The binding site on this reverse transcriptase zinc-binding domain-containing protein from Plakobranchidae poses a problem of mixed chemistry. Its largely helical surface carries aromatic, leucine and methionine side chains alongside charged groups, most of them basic, so a binder has to cover nonpolar surface while accommodating the charges nearby. All structures and binding effects described here are computed, and none has been measured.

Target sequence: MGKTGRAMYRHMNSTKPKDDIRSIPRKDQATIFRLRTEHAPLNQHLNRTNPEHPPMCPLCNHQFETVPHLLLHCPNLQDLRKQLLPTAPDINKTLYSNREQLMKTSTYYFMAMGRRAAAQRPLDY

Starting design, a 63-residue minibinder: DDITAEILEKYGLGWLLDGLEYYRRQRRLDNADGDDDDDDDDAEAEARIRRFIRRPLRAAIAA

Backbone model:
Amino acid sequence: MGKTGRAMYRHMNSTKPKDDIRSIPRKDQATIFRLRTEHAPLNQHLNRTNPEHPPMCPLCNHQFETVPHLLLHCPNLQDLRKQLLPTAPDINKTLYSNREQLMKTSTYYFMAMGRRAAAQRPLDY
Amino acid sequence: DDITAEILEKYGLGWLLDGLEYYRRQRRLDNADGDDDDDDDDAEAEARIRRFIRRPLRAAIAA
Repeated sequence: MGKTGRAMYRHMNSTKPKDDIRSIPRKDQATIFRLRTEHAPLNQHLNRTNPEHPPMCPLCNHQFETVPHLLLHCPNLQDLRKQLLPTAPDINKTLYSNREQLMKTSTYYFMAMGRRAAAQRPLDY
Repeated sequence: DDITAEILEKYGLGWLLDGLEYYRRQRRLDNADGDDDDDDDDAEAEARIRRFIRRPLRAAIAA
């Protein structure tokens, strides 16, 4: 057991990381790090420092706007998820992945945040 | 350049520009902080967003 367990830990440490964060452009790195650290300007984050700021998702209004909600659960983003995120997505597959997927997750972020911003703009007269 | 608000709105795809506009706003805010050395990375990220927008636009035009 110890030899097998140590070999597995060493093998996991010596295998190429499934996280290609260092190989993607710096703008995409900044985006992925904001998501990993929950420092994207989402409503639950903003509510922590200002309780008058509602924590609810402005797209669906049914759940708190968190990074997992944005990436995995919001029904109003399902079309974007189907195009840009893996099937059956989770935090590891979206934020700790190969170069191609990390760049798709970055594109997803900008498309989702754009939709979010549009939902909050006043209607044209 | 074949991606404009006029063309996208003609096919009911104007919402796709919201993502590109959000990216450009974030880029301008970042560049106001003096981080101009990332011009190639900015170009690559924008090109990727534009490619994402062009695919459904081309499909709508072909229909």

Two binder helices form the starting interface. On helix 2, Y22 and Y23 rest against target F110, W15 lies along target R115, and D18 and D30 pair with target R121 and K27. On helix 3, F52 sits among target L80, Q83, L84, T107 and M111, while D42, E44 and R48 form salt bridges with target K27, R99 and D28. Each variant is built on, and compared with, the best design so far, called the template.

With A to V at position 45 installed, the design is predicted to be a superior binder. On helix 3, A45 only grazes target D28, whereas V45 packs against target P25. The branched side chain probably fills space beside the proline ring that a methyl group leaves open. Elsewhere, binder L16 meets target M111 and binder D38 pairs with target R26. This variant becomes the template.

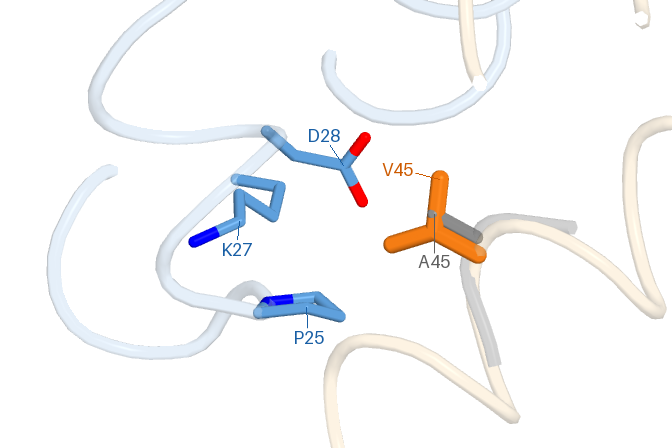
A to V at position 45, with the old side chain in gray, the new one in orange, and target P25, K27 and D28 in blue. Throughout, dashed lines are the polar contacts of just the one model drawn; only those that persist from model to model count as bonds in the text.

Against the template, the variant with E to R at position 44 ties on predicted affinity. E44, on helix 3, touches target P25 and pairs with target R99, while arginine finds no lasting partner. Binder R27 gains contact with target K27. The salt bridge seems to add little, as is common for ion pairs exposed to water. E44 stays.

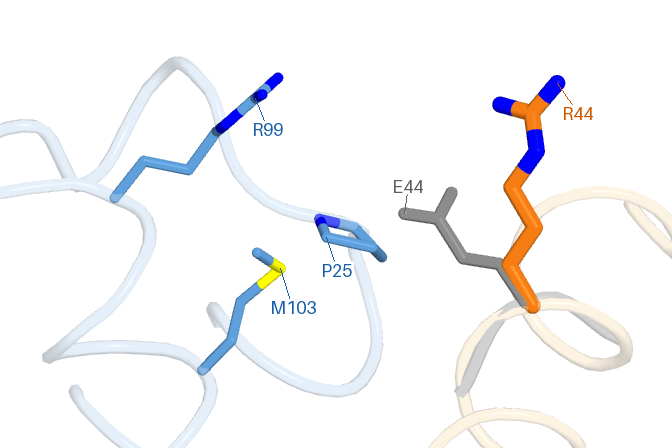
E to R at position 44, beside target P25, R99 and M103.

For L to M at position 16, E to Q at position 44 and I to H at position 53, the computed call is far worse. In the template, L16 contacts target M111, E44 contacts target P25 and R99, and I53 has no stable partner on the target. The variant cannot be placed reliably, so contacts cannot explain the loss or assign it to one mutation. The template is unchanged.

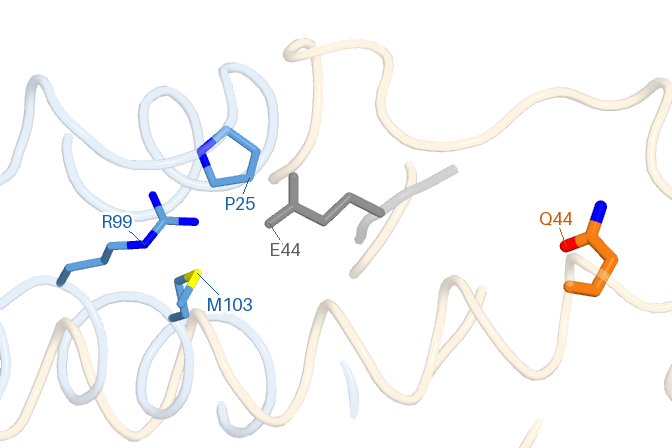
E to Q at position 44, overlaid on the template's pose, with target P25, R99 and M103.

With Y to F at position 22, the model yields a superior binder. This helix 2 ring keeps target F110 and M113 as neighbours and exchanges G114 for Y109. Removing the hydroxyl plausibly lets it settle better into this nonpolar patch. Binder R27 and D30 now lie against target K27, while the D38 salt bridge and the hydrogen bond from binder R48 to the target M103 backbone disappear. F22 is carried forward.

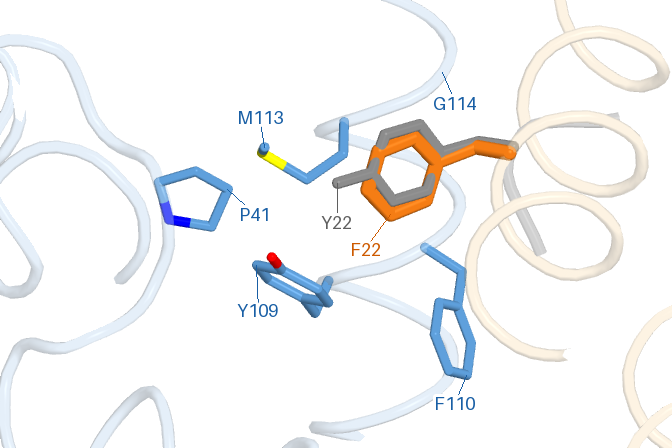
Y to F at position 22, among target P41, Y109, F110, M113 and G114.

The variant combining L to M at position 16, D to N at position 33 and P to N at position 56 beats the template on predicted affinity. M16 keeps the leucine's contact with target M111, and position 33 stays off the interface. N56 donates or accepts a hydrogen bond at target Q83, where proline had no steady contact, and removing proline may also regularize helix 3. Binder W15, Q26 and V45 gain contacts with target M111, R34 and D28, respectively. No single mutation can be credited, and all three enter the template.

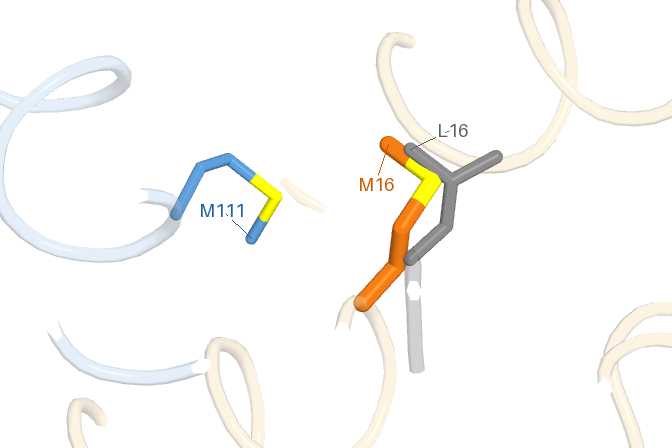
L to M at position 16, next to target M111.

For E to M at position 44, the computed call is no difference. Methionine gives up the salt bridge to target R99 and only brushes target P25. Together with the arginine result, this suggests that the interface depends little on a negative charge here. The template keeps E44.

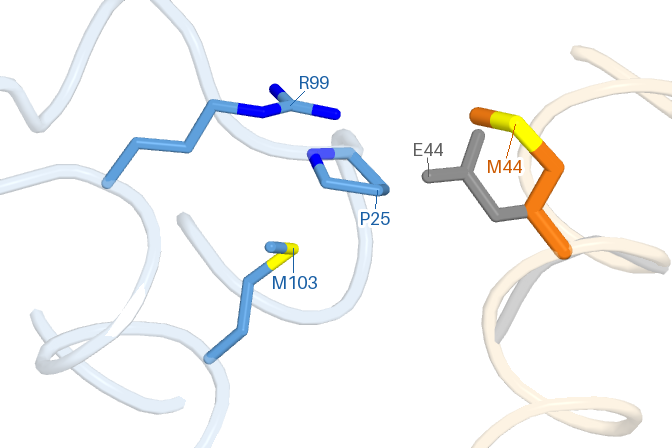
E to M at position 44, near target P25, R99 and M103.

With W to Y at position 15 installed, the design is expected to be an equivalent binder. W15, on helix 2, spans target L80, M111 and R115. The smaller tyrosine leaves the first two, lies against target G114 and R115, and hydrogen-bonds to the arginine. The polar contact may offset the reduced nonpolar coverage. W15 is retained.

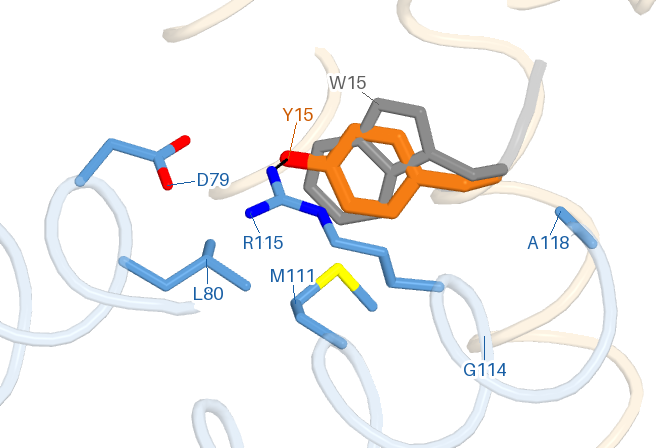
W to Y at position 15, with target L80, M111, G114 and R115 among the residues drawn.

Against the template, the variant with D to E at position 37 is level in modelled affinity. D37 lies in a binder loop and hardly reaches target K27, and the longer glutamate makes no persistent contact. Keeping the same charge at a peripheral position apparently changes little, and D37 stays.

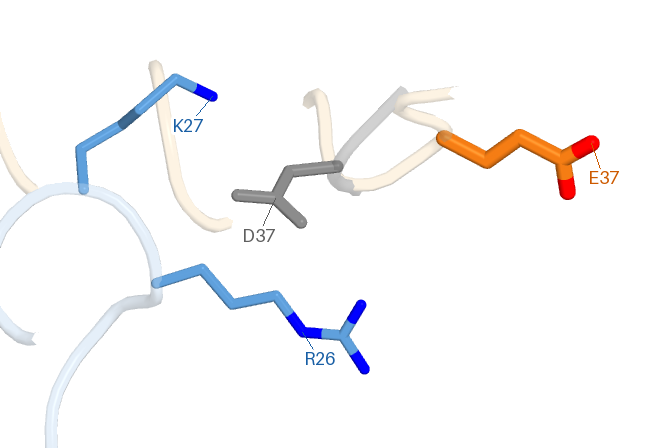
D to E at position 37, near target R26 and K27.

For D to M at position 30, the prediction is no difference. D30, on helix 2, touches target K27 and in this template pairs with target R34. Methionine replaces the ion pair with packing against target A30, still touching K27. Binder Y23 also reaches target K27, but binder Q26 and V45 lose target R34 and D28. Gains and losses appear to cancel, and the mutation is not kept.

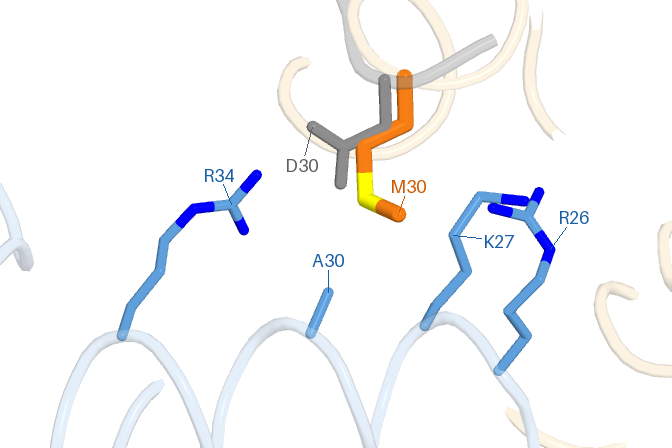
D to M at position 30, facing target R26, K27, A30 and R34.

With D to Y at position 18, the design is computed to bind about as well as the template. D18, on helix 2, touches target G114 and forms a salt bridge with target R121. Tyrosine spreads across target G114, A117, A118, R121 and P122. The broader contact at the edge of the site may only repay the lost charge pairing. D18 remains.

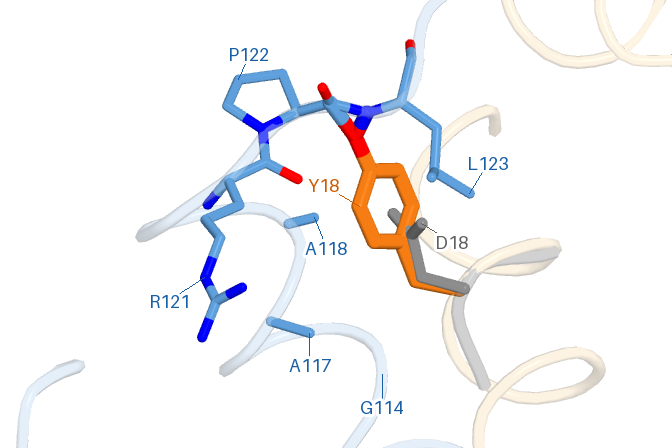
D to Y at position 18, alongside target G114, A117, A118, R121, P122 and L123.

Against the template, the variant with Y to F at position 23, R to F at position 27 and E to D at position 46 loses on predicted affinity. F23 keeps target F110 and adds target K27, which F27 touches as the arginine did. Position 46 stays off the target. Binder D38 gains a salt bridge to target K27, and binder V45 loses target D28. These contacts do not clearly explain the decline, although aspartate's low helix propensity could contribute. The variant is set aside.

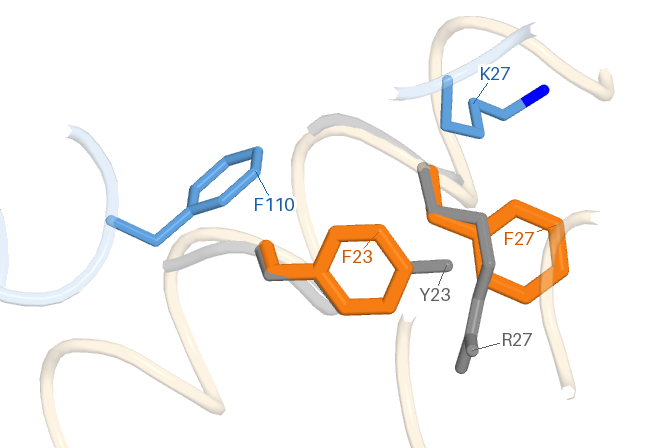
Y to F at position 23 and R to F at position 27, with target K27 and F110.

For M to E at position 16, Y to L at position 23 and D to S at position 41, the computed call is far worse. E16 still meets target M111, and L23 still meets target F110. S41 trades the aspartate's packing against target P25 for R26, and hydrogen-bonds to the target backbone at K27 as well as R26. Binder Q26, R27 and D30 lose their packing, despite some new contacts elsewhere. A carboxylate against methionine and a smaller side chain against phenylalanine are both plausible costs, but neither is isolated. The template stands.

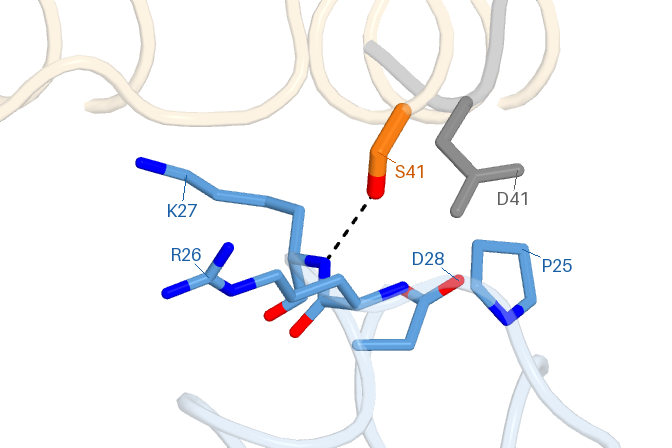
D to S at position 41, beside target P25, R26, K27 and D28.

With M to W at position 16 installed, the design is predicted to be a far inferior binder. The new indole reaches target L80 as well as M111, but its helix 2 neighbour W15 loses both. Binder V45 also loses target D28, while binder D38 pairs with target R26. Since tyrosine at position 15 gives up the same contacts without penalty, their loss alone is an incomplete explanation. More likely, the rigid ring crowds a space that accommodates leucine or methionine. M16 is kept.

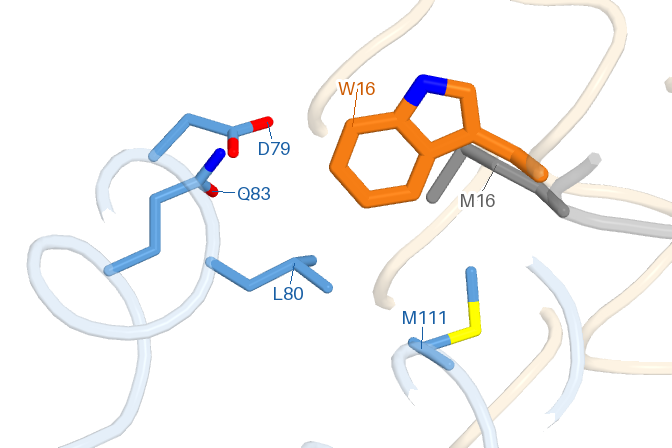
M to W at position 16, with target D79, L80, Q83 and M111.

The variant with I to M at position 53 ties with the template on computed affinity. I53, on helix 3, by now rests against target M111, and methionine does the same, so either nonpolar side chain seems adequate. Given the tolerance of M16 and of changes at position 44, histidine here is the likeliest, though unproven, liability in the earlier combination that contained it. I53 stays.

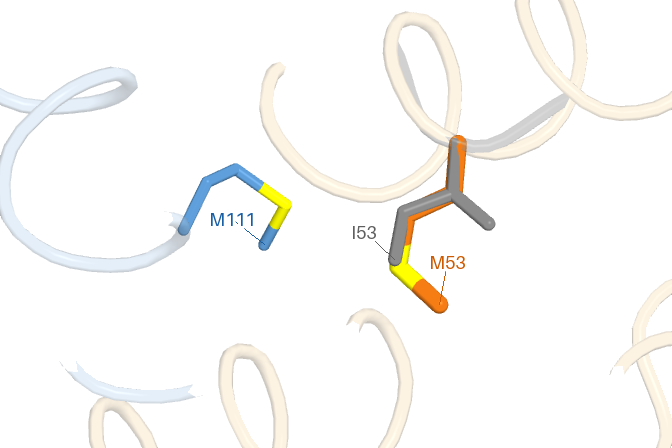
I to M at position 53, next to target M111.

For N to D at position 56, the modelled call is no difference. Both side chains hydrogen-bond to target Q83. Each has an oxygen able to accept a bond from the glutamine amide, which may be why the added charge matters little. The template retains N56.

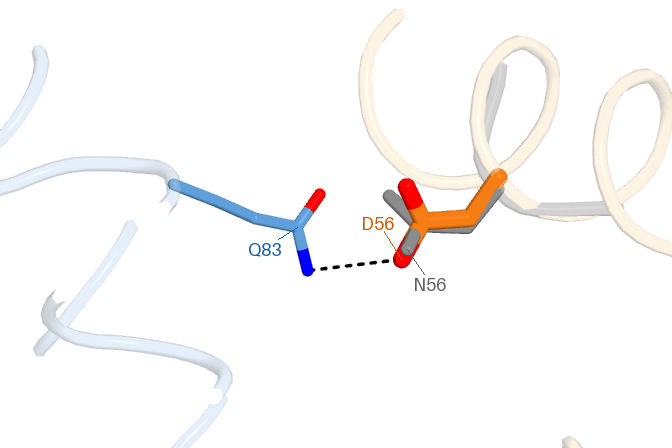
N to D at position 56, facing target Q83.

With F to Y at position 52, the model gives an equivalent binder. The ring keeps its contacts with target L80, Q83, L84, T107 and M111 and adds a hydrogen bond to Q83. That bond probably just compensates for drawing the hydroxyl out of water. F52 remains.

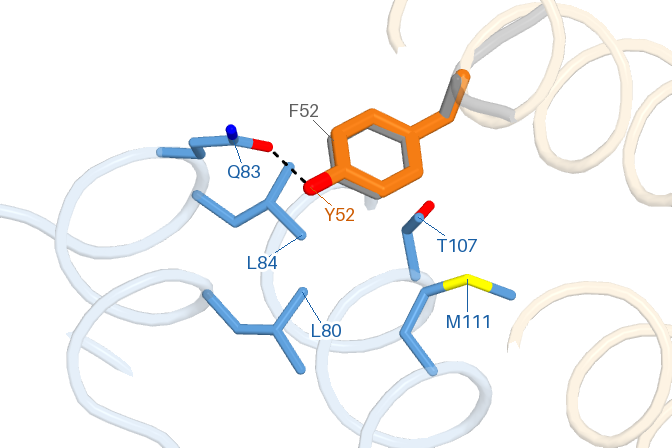
F to Y at position 52, among target L80, Q83, L84, T107 and M111.

Against the template, the variant with W to K at position 15, Y to V at position 23 and N to D at position 31 loses heavily on predicted affinity. K15 gives up target L80 and M111 and brings a positive charge close to target R115. V23 still touches target F110, but is smaller and less suited to a helix. D31 loses the asparagine's hydrogen bond to target K27. Other helix 2 contacts rearrange, with binder F22 shifting from target Y109 to G114. Repulsion and poorer packing may both contribute, and the variant is not adopted.

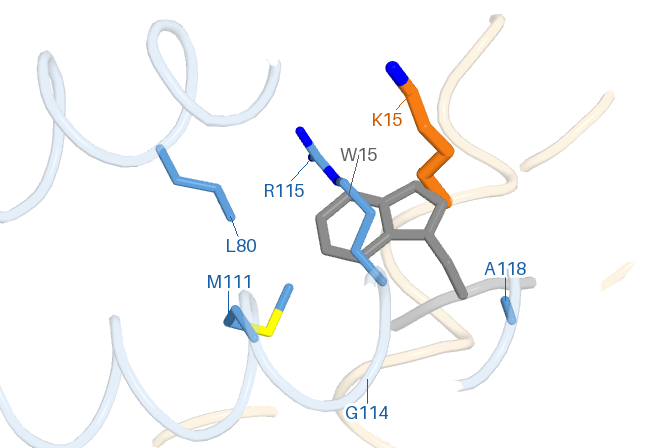
W to K at position 15, with target L80, M111, G114, R115 and A118.

The best design overall carries A to V at position 45, Y to F at position 22, L to M at position 16, D to N at position 33 and P to N at position 56. It is predicted to bind far better than the starting design, and its interface is modelled with confidence.

Final sequence: DDITAEILEKYGLGWMLDGLEFYRRQRRLDNANGDDDDDDDDAEVEARIRRFIRRNLRAAIAA

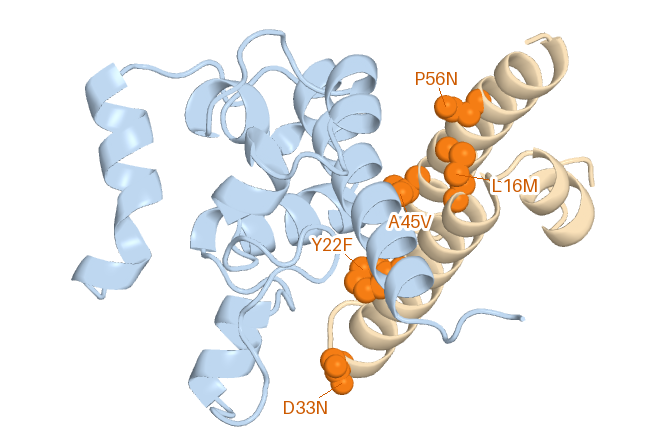
The final complex, with the target in pale blue, the binder in pale orange and the side chains that differ from the start as orange spheres.

The predictions favor a binder that covers the target's nonpolar surface from two helices. Binder F22, Y23 and I49 surround target F110, while binder W15, M16, F52 and I53 gather around target M111. The clearest preferences are phenylalanine over tyrosine at position 22, and valine over alanine at position 45, beside target P25. Positions 15 and 52 suit aromatic rings, including tyrosine, and positions 16 and 53 suit medium-sized nonpolar side chains. Position 56 accepts asparagine or aspartate as a partner for target Q83.

Around this core, binder D41, D42 and R48 make polar contacts with target R26, K27 and D28, though their individual worth is untested. The salt bridges from binder positions 18, 30 and 44 can each be given up with little predicted change. The predictions argue most directly against tryptophan at position 16. With less certainty, because these mutations come only in combinations, they also disfavor a positive charge at position 15 beside target R115, a carboxylate at position 16 or histidine at position 53 near target M111, and a smaller aliphatic side chain in place of binder Y23.